Shaping an antibody Fv against a nuclear transport factor 2 family protein

Our target is a nuclear transport factor 2 family protein from Streptomycetaceae: MTFTPVQVVERLRAAMEVKDRAAFVDEFAADGVYELPFSLAGAPSRFEGIDAIRALLVRDSPMSNVMEFHRVSAQVHQSTDPETVTVEFTVEGKNTTSGEPFSFLSSVGVIRVVDGRIKHYRDYPSVLRGAQVAGMLKPYAESLAK

Our starting binder is an antibody Fv: VH: QVQLTESGPGLVAPSQSLSITCTVSGFSLKDYKLHWVRQPPGKGLEWLVVIDQNDIKHYNSALKSRLSISKDNSKSQVFLKMNSLQTDDTAMYYCARGFSFDYWGQGTTLTVSS VL: DIELTQSPATLSVTPGDSVSLSCRASQSVRSILHWYQQKSHESPRLLIKYASLSESGIPSRFSGSGSGTDFTLSINSVETEDFGMYFCQQGGGNIRTFGGGTKLEIK

Here is the predicted structure of the unmutated complex.
């Protein structure tokens, strides 16, 4: 059974909700490409092949460790190319350090799926908002000024 | 190709310790959790223990005092030790990968008998 | 610990029948409930993860539903290769629990 792009997005949403990053990456084709088009000039923005993508995405981060996810939702927009969808992911939960609840649009993705696997994923994360809900906006801003 | 293979002693006397190994290929233990599960003959599945990507471990509450788990990332191996074996520890022992146990080994039989 | 109760313990059916297997949790596991098939003399095989997501390569006659405490595995038009044991498993926390299993057998 070959998954459609909408079905692949649902698989991503479910993996995100439980922070199963390995399952998220396993949705990529072996030769898949992951991009961060809004990264700063000079920062890495393109990762080719599932091994490079895994090395990037299957990791702990201080920001993620203080965010407890209760729900992830996805709004999917079909492109004129039937292999490509745009998704808006919203995450809801709480900061485990402060106890403060959050609900925000965590990222937009432009995702091309071929033969049930992700061939290209352009990821537009809400980085400042993510840092804000994690209580880490100031240290993040200071790291960018260097 | 993802593969998990269990190996162990087969037969062990009561009161002794079990030591069994899960050897993996096709993926890195740095990226996936690994679980041990056992199944007594004709009975259901019992989860025993997990070791995660960062060597954090969680144990079946009833068996915690008798279990330990460790791994060697360079050898692609995970080790299970169980102390103070009794005849009701006789079972098939499986290792399984990941959050959702998407791959399982073929299992290794342990018989605890005098 | 969270207990999972599977019912019925045994289902005797004829190929072509449609069946539902129940798994009930002692407290909410949200949607973090997985289903496994185990045929005679084989290792368990993941069928459904997160209550409703089919694993790659699983026949479409298998489907999962439910959330919270009540979960169902449905098999539409049982085939001869489907006979065997079915287990549910919860994994919402750090500790995993399996249900006692349902045996699907030929009538």
């Amino acid at each position: 059974m070959t998954f459609t792009p909408v079905q692949v997005v649902e698989r991503l949403r479910a993996a995100m909700e439980v922070k199963d990053r390995a399952a998220f990456v396993d949705e990529f084709a072996a030769d898949g490409v992951y991009e961060l088009p809004f990264s700063l000039a000079g920062a890495p923005s393109r990762f080719e092949g599932i091994d490079a993508i895994r090395a990037l995405l299957v990791r702990d981060s201080p920001m993620s460790n203080v965010m407890e996810f209760h729900r992830v939702s996805a709004q999917v927009h079909q492109s004129t190319d039937p292999e490509t969808v745009t998704v808006e992911f919203t995450v809801e939960g709480k900061n485990t350090t402060s106890g403060e609840p959050f609900s925000f649009l965590s990222s937009v993705g432009v995702i091309r799926v071929v033969d049930g696997r992700i061939k290209h994923y352009r990821d537009y994360p809400s980085v400042l908002r993510g840092a804000q809900v994690a209580g880490m906006l100031k240290p993040y801003a200071e790291s960018l000024a260097k | 190709q993802v593969q998990l293979t269990e190996s162990g002693p087969g037969l062990v006397a009561p009161s002794q310790s079990l030591s069994i190994t899960c050897t993996v290929s096709g993926f890195s233990l740095k990226d996936y959790k690994l679980h041990w599960v056992r199944q007594p003959p004709g009975k259901g599945l019992e989860w025993l223990v997990v070791i995660d990507q960062n060597d954090i471990k969680h144990y079946n509450s009833a068996l915690k005092s008798r279990l330990s788990i460790s791994k060697d990332n360079s050898k692609s191996q995970v080790f299970l030790k169980m102390n103070s074996l009794q005849t009701d520890d006789t079972a098939m022992y499986y290792c399984a990968r990941g959050f959702s146990f998407d791959y399982w080994g073929q299992g290794t039989t342990l018989t605890v008998s005098s | 610990d969270i207990e999972l109760t599977q019912s019925p313990a045994t289902l005797s059916v004829t190929p072509g029948d449609s069946v539902s297997l129940s798994c009930r949790a002692s407290q909410s596991v949200r949607s973090i409930l997985h289903w496994y098939q185990q045929k005679s003399h084989e290792s368990p095989r993941l069928l459904i993860k997160y209550a409703s997501l089919s694993e790659s390569g699983i026949p479409s006659r298998f489907s999962g539903s439910g959330s919270g405490t009540d979960f169902t595995l449905s098999i539409n038009s049982v085939e001869t290769e489907d006979f065997g044991m079915y287990f549910c498993q919860q994994g919402g926390g750090n500790i995993r629990t399996f249900g006692g299993g349902t045996k699907l057998e030929i009538k």

The site is largely helical, with small hydrophobic side chains set among charged ones. The light chain covers the target's Arg11, Ala14 and Val18, while the heavy chain reaches from Val18 and Asp20 across to Asp26, Arg54 and Asp60. Residues are numbered sequentially along each chain, not by an antibody convention.

Nothing here has been measured: the structures and all effects on binding are a model's predictions. We compare each mutant with the best design so far, which we call the reference.

1. We begin with heavy-chain D31E and light-chain Y50R. Heavy-chain Asp31, in CDR-H1, rests against the target's Arg54 and Val58. Light-chain Tyr50, in CDR-L2, covers the target's Ala14 and Val18 and hydrogen-bonds to Asp20. The mutant comes out far behind in the prediction, so we keep the starting design. The model cannot place this binder reliably, leaving no new contacts to inspect. Arginine may be a poor substitute for a ring on that hydrophobic surface, but we cannot separate the two mutations.

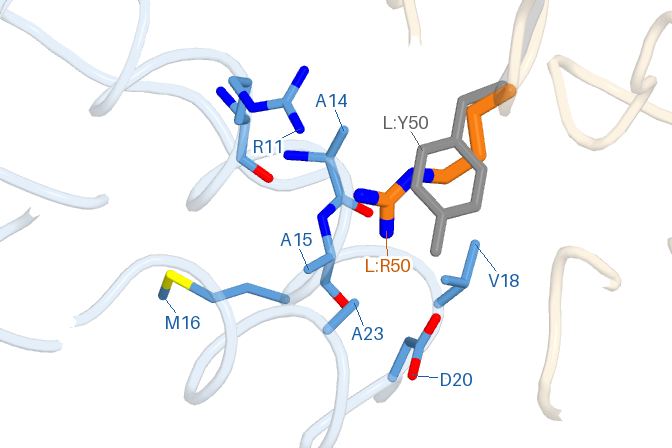
Light-chain Y50R overlaid on the earlier pose, with the old side chain gray, the new one orange, and target residues including Ala14, Val18 and Asp20 blue. Throughout, dashed lines are the polar contacts of just the one model drawn; some don't hold up in repeat predictions, and the text doesn't count them.

2. Next we pair heavy-chain R97H with light-chain L53I. Heavy-chain Arg97, in CDR-H3, forms a salt bridge with the target's Asp26, and light-chain Leu53, in CDR-L2, leans on the target's Arg11. The pair is predicted to destabilize the complex greatly, and the reference stands. Again there is no trustworthy pose. Losing the salt bridge is a plausible cause, since histidine is shorter and mostly uncharged, though neither mutation is tested alone.

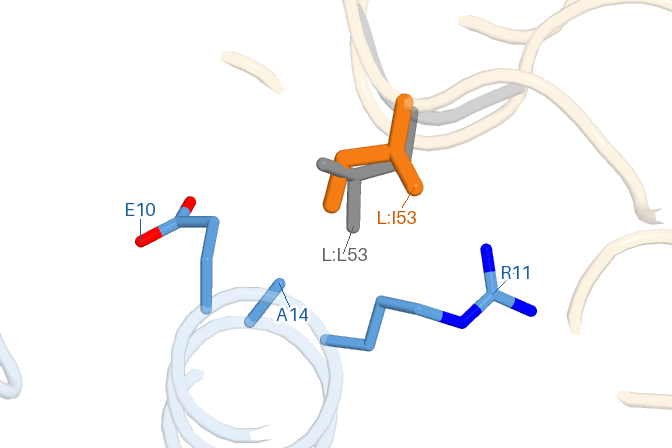
Light-chain L53I overlaid on the earlier pose, beside the target's Glu10, Arg11 and Ala14.

3. Now consider light-chain S56Y, in CDR-L2, where the serine only grazes the target's Arg117. This mutant comes out far ahead in the prediction and becomes the reference. The tyrosine lies against the target's Phe3, Arg11, Glu27 and Arg117, with hydrogen bonds to Glu27 and the backbone of Gly116. The likely reason is reach: a larger side chain covers surface that serine leaves unused.

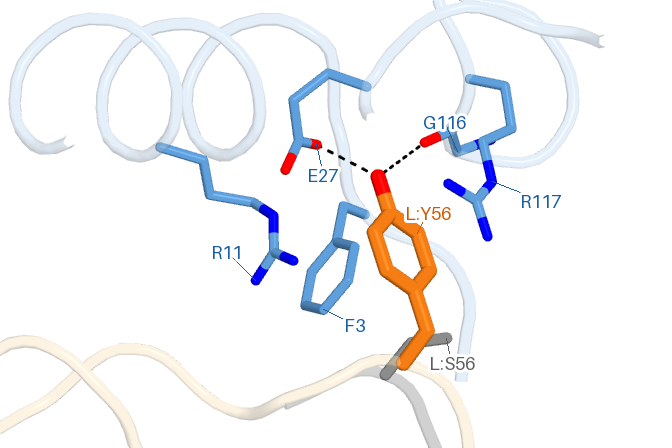
Light-chain S56Y among the target's Phe3, Arg11, Glu27, Gly116 and Arg117.

4. Heavy-chain D31W puts a large ring system in place of the aspartate that touches the target's Arg54 and Val58. The mutation is predicted to be harmless but no real help, and we leave it aside. Tryptophan keeps both contacts and adds the target's Ala55, so extra coverage alone seems insufficient here.

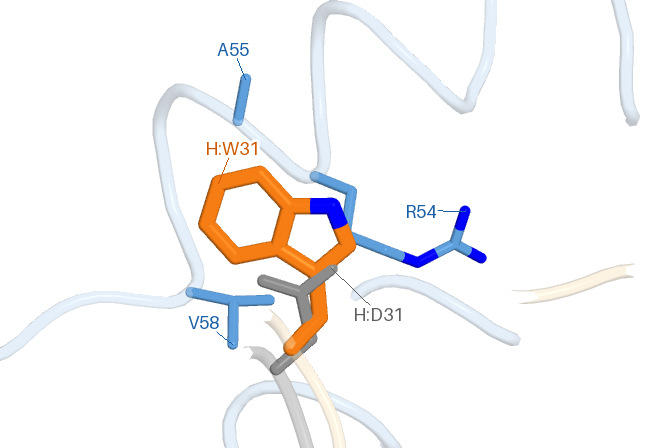
Heavy-chain D31W with the target's Arg54, Ala55 and Val58.

5. Heavy-chain D31S gives the same position, beside the target's Arg54 and Val58, a small neutral side chain. In the prediction it comes out about level with the reference, which stays. Serine touches only Arg54, suggesting that neither the aspartate's charge nor its contact with Val58 contributes much.

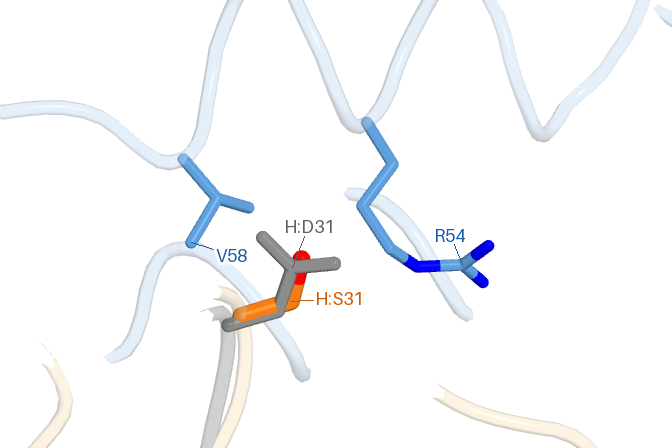
Heavy-chain D31S near the target's Arg54 and Val58.

6. With heavy-chain D31Y, the aspartate against the target's Arg54 and Val58 becomes tyrosine. This is predicted to stabilize the complex, and we carry it forward. The ring touches the target's Arg54, Ala55 and Val58, just as tryptophan does, so those contacts do not explain the difference. However, neighboring heavy-chain Tyr32 gains a hydrogen bond to Arg54. Perhaps the new tyrosine settles the loop or the arginine in a way that allows this bond.

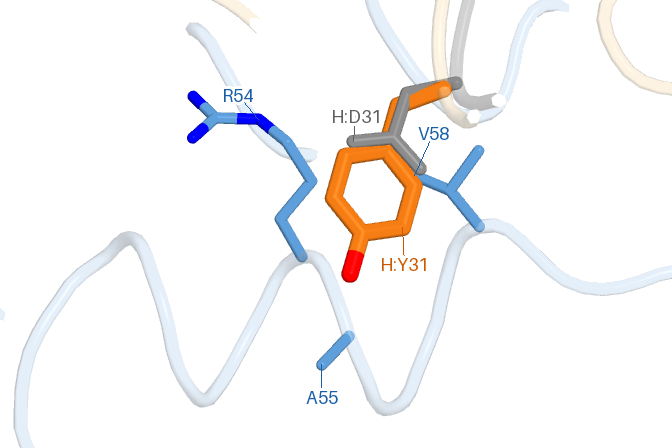
Heavy-chain D31Y beside the target's Arg54, Ala55 and Val58.

7. Here we combine light-chain S31Q and L53I. Ser31, in CDR-L1, has no consistent contact with the target, while Leu53 touches the target's Arg11. Together they are predicted to be helpful, and both enter the reference. The glutamine hydrogen-bonds to the target's Glu17 and meets Val18, and the isoleucine spreads over Glu10, Arg11 and Ala14. Light-chain Tyr50 also gains packing against the target's Ala15 and Asp20. The pair probably improves the fit along this helix, though we cannot divide the credit. Notice that L53I also appears in mutant 2, which casts more suspicion on heavy-chain R97H there.

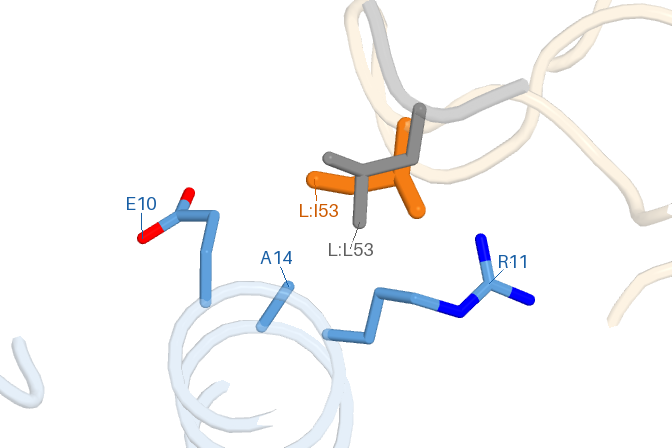
Light-chain L53I with the target's Glu10, Arg11 and Ala14.

8. Light-chain S54Q changes a CDR-L2 residue whose backbone hydrogen-bonds to the target's Arg11. Predicted stability is essentially unchanged, so we retain serine. Glutamine makes the same bond, as we might expect of a contact that does not use the side chain.

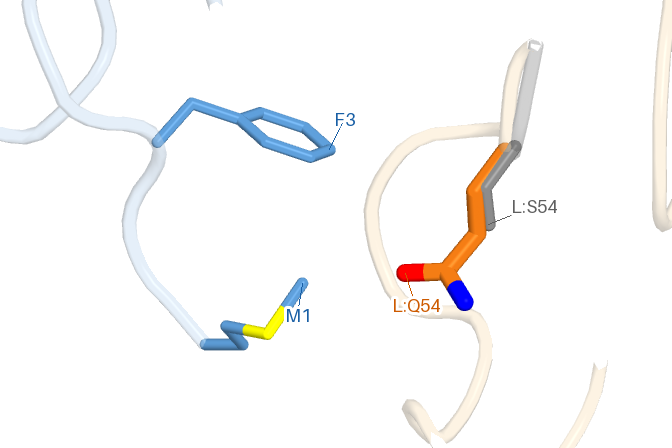
Light-chain S54Q, shown with the target's Met1 and Phe3.

9. We turn to light-chain Q31K with I53L. The glutamine engages the target's Glu17 and Val18, and the isoleucine touches Glu10, Arg11 and Ala14. In the prediction this mutant falls behind, and neither mutation is kept. Lysine finds no lasting partner, despite a charge complementary to Glu17. Leucine misses the target's Ala14, and light-chain Tyr50 loses its packing against the target's Asp20. Much of the fit gained in mutant 7 appears to be undone, again with both positions changing together.

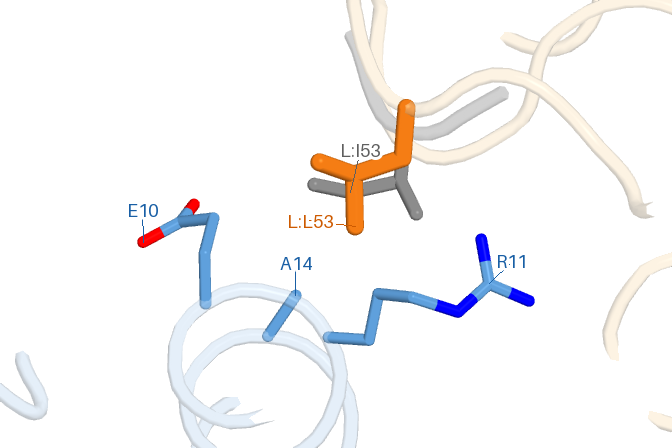
Light-chain I53L alongside the target's Glu10, Arg11 and Ala14.

10. Light-chain Y56M replaces the tyrosine that touches the target's Phe3, Arg11, Glu27 and Arg117 and now hydrogen-bonds to the latter two. The swap is predicted to be harmless, with no clear gain, so tyrosine stays. Methionine keeps only the contact with Phe3. This refines our reading of mutant 3: hydrophobic contact with Phe3 may matter more than the hydrogen bonds, which must compete with water.

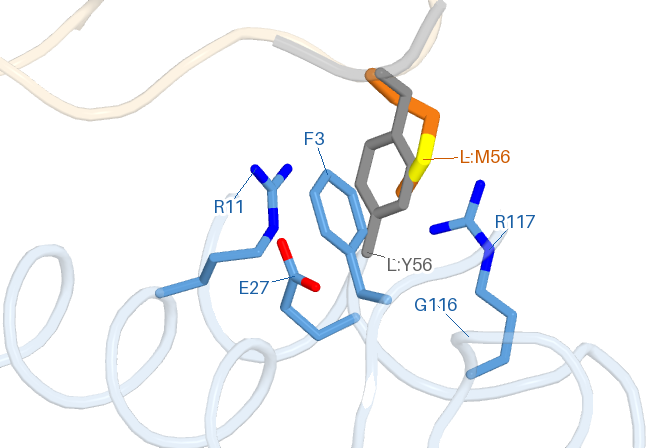
Light-chain Y56M amid the target's Phe3, Arg11, Glu27 and Arg117.

11. Now take heavy-chain Y31F and F99L. Tyr31 sits on the target's Arg54, Ala55 and Val58, and Phe99, in CDR-H3, on the target's Val18 and Asp20. The combination is predicted to be harmful and is dropped. Phenylalanine preserves the tyrosine's contacts, but leucine no longer reaches Val18. Packing also disappears between heavy-chain Tyr32 and the target's Asp26, and between light-chain Tyr50 and the target's Ala14 and Ala15. That points toward the lost CDR-H3 ring, although the missing hydroxyl may matter too.

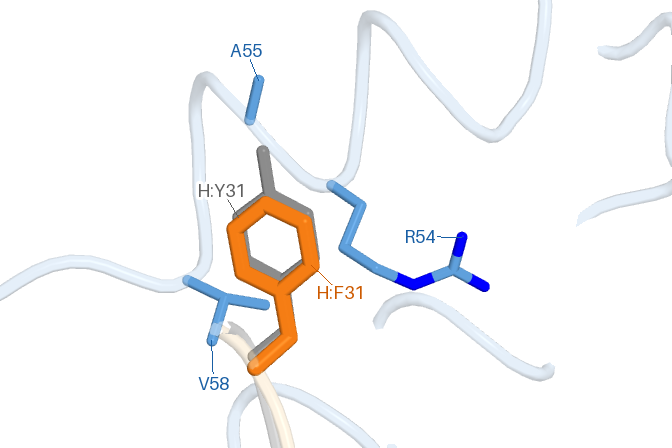
Heavy-chain Y31F next to the target's Arg54, Ala55 and Val58.

12. Heavy-chain Y31L and Y32T change adjacent CDR-H1 residues. The first tyrosine covers the target's Arg54, Ala55 and Val58; the second touches Ala22 and Asp26 and hydrogen-bonds to Asp26 and Arg54. The model predicts a strongly destabilized complex, and the reference holds. The binder adopts a different pose, with the leucine over the target's Ala14, Ala15 and Val18 and the threonine making no regular contact. We can infer that one or both tyrosines help set the binder's orientation.

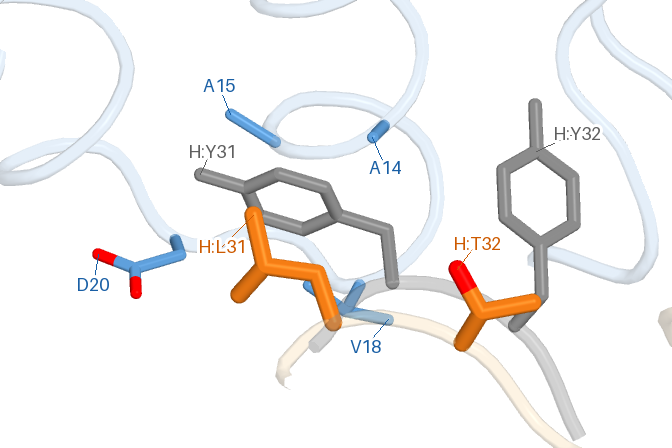
Heavy-chain Y31L and Y32T, with the old binder overlaid on the new pose, near the target's Ala14, Ala15, Val18 and Asp20.

13. Light-chain Y50L replaces the ring that spans the target's Ala14, Ala15, Val18 and Asp20 and hydrogen-bonds to Asp20. It comes out behind in the prediction, so we keep tyrosine. Leucine holds on to Ala14 and Val18 only, and light-chain Gln31 slips off Val18. Hydrophobicity alone seems inadequate: tyrosine offers both a broad face and a hydroxyl for the aspartate.

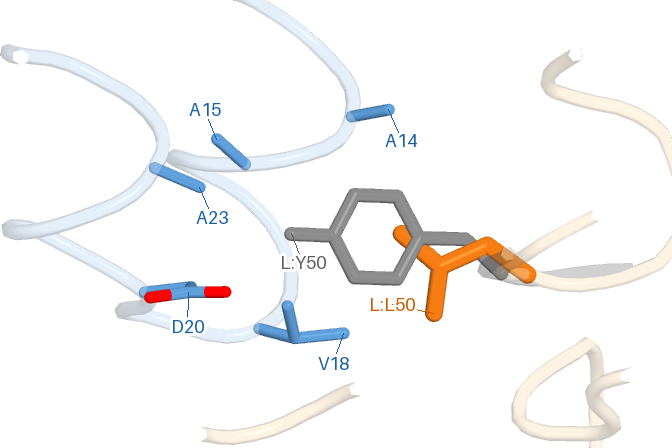
Light-chain Y50L with the target's Ala14, Ala15, Val18 and Asp20.

14. This mutant combines light-chain Y50S and I53M. The tyrosine lies over the target's Ala14, Ala15, Val18 and Asp20, and the isoleucine over Glu10, Arg11 and Ala14. The pair is predicted to be very harmful and is not adopted. Methionine keeps the isoleucine's partners, whereas serine makes no sustained contact, and light-chain Gln31 again loses Val18. Removing the ring is the likelier cause, consistent with mutant 13, though methionine may contribute.

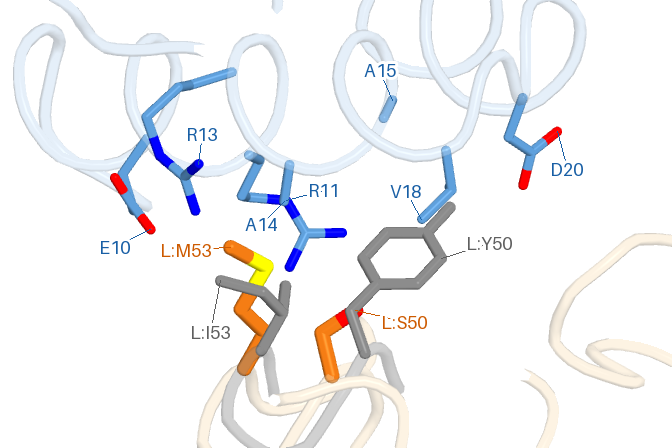
Light-chain Y50S and I53M beside the target's Glu10, Arg11, Ala14, Ala15, Val18 and Asp20.

The best design overall is mutant 7, carrying heavy-chain D31Y and light-chain S31Q, L53I and S56Y. It comes out far ahead of the start in the prediction, and the model is confident of its interface.

Here is its sequence: VH: QVQLTESGPGLVAPSQSLSITCTVSGFSLKYYKLHWVRQPPGKGLEWLVVIDQNDIKHYNSALKSRLSISKDNSKSQVFLKMNSLQTDDTAMYYCARGFSFDYWGQGTTLTVSS VL: DIELTQSPATLSVTPGDSVSLSCRASQSVRQILHWYQQKSHESPRLLIKYASISEYGIPSRFSGSGSGTDFTLSINSVETEDFGMYFCQQGGGNIRTFGGGTKLEIK

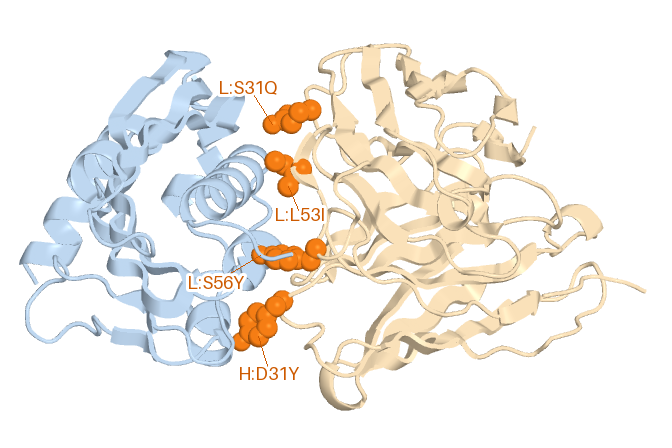
The whole final complex, with the target pale blue, the binder pale orange, and side chains that differ from the start as orange spheres.

So what does this target want? Around its Val18 and Asp20, the predictions favor aromatic cover from light-chain Tyr50 and probably heavy-chain Phe99. Along the adjoining helix, they favor light-chain Gln31 and Ile53 as a pair. At light-chain position 56, they favor a side chain large and hydrophobic enough to reach the target's Phe3, with tyrosine and methionine about equal.

Toward the target's Asp26 and Arg54, the predictions favor tyrosine at heavy-chain position 31 and, on the evidence of paired mutations, keeping heavy-chain Tyr32 and Arg97 for their hydrogen bonds and salt bridge. They offer no reward for bulk alone at heavy-chain position 31, or for glutamine at light-chain position 54. Above all, they argue against shrinking light-chain Tyr50 or removing both CDR-H1 tyrosine rings.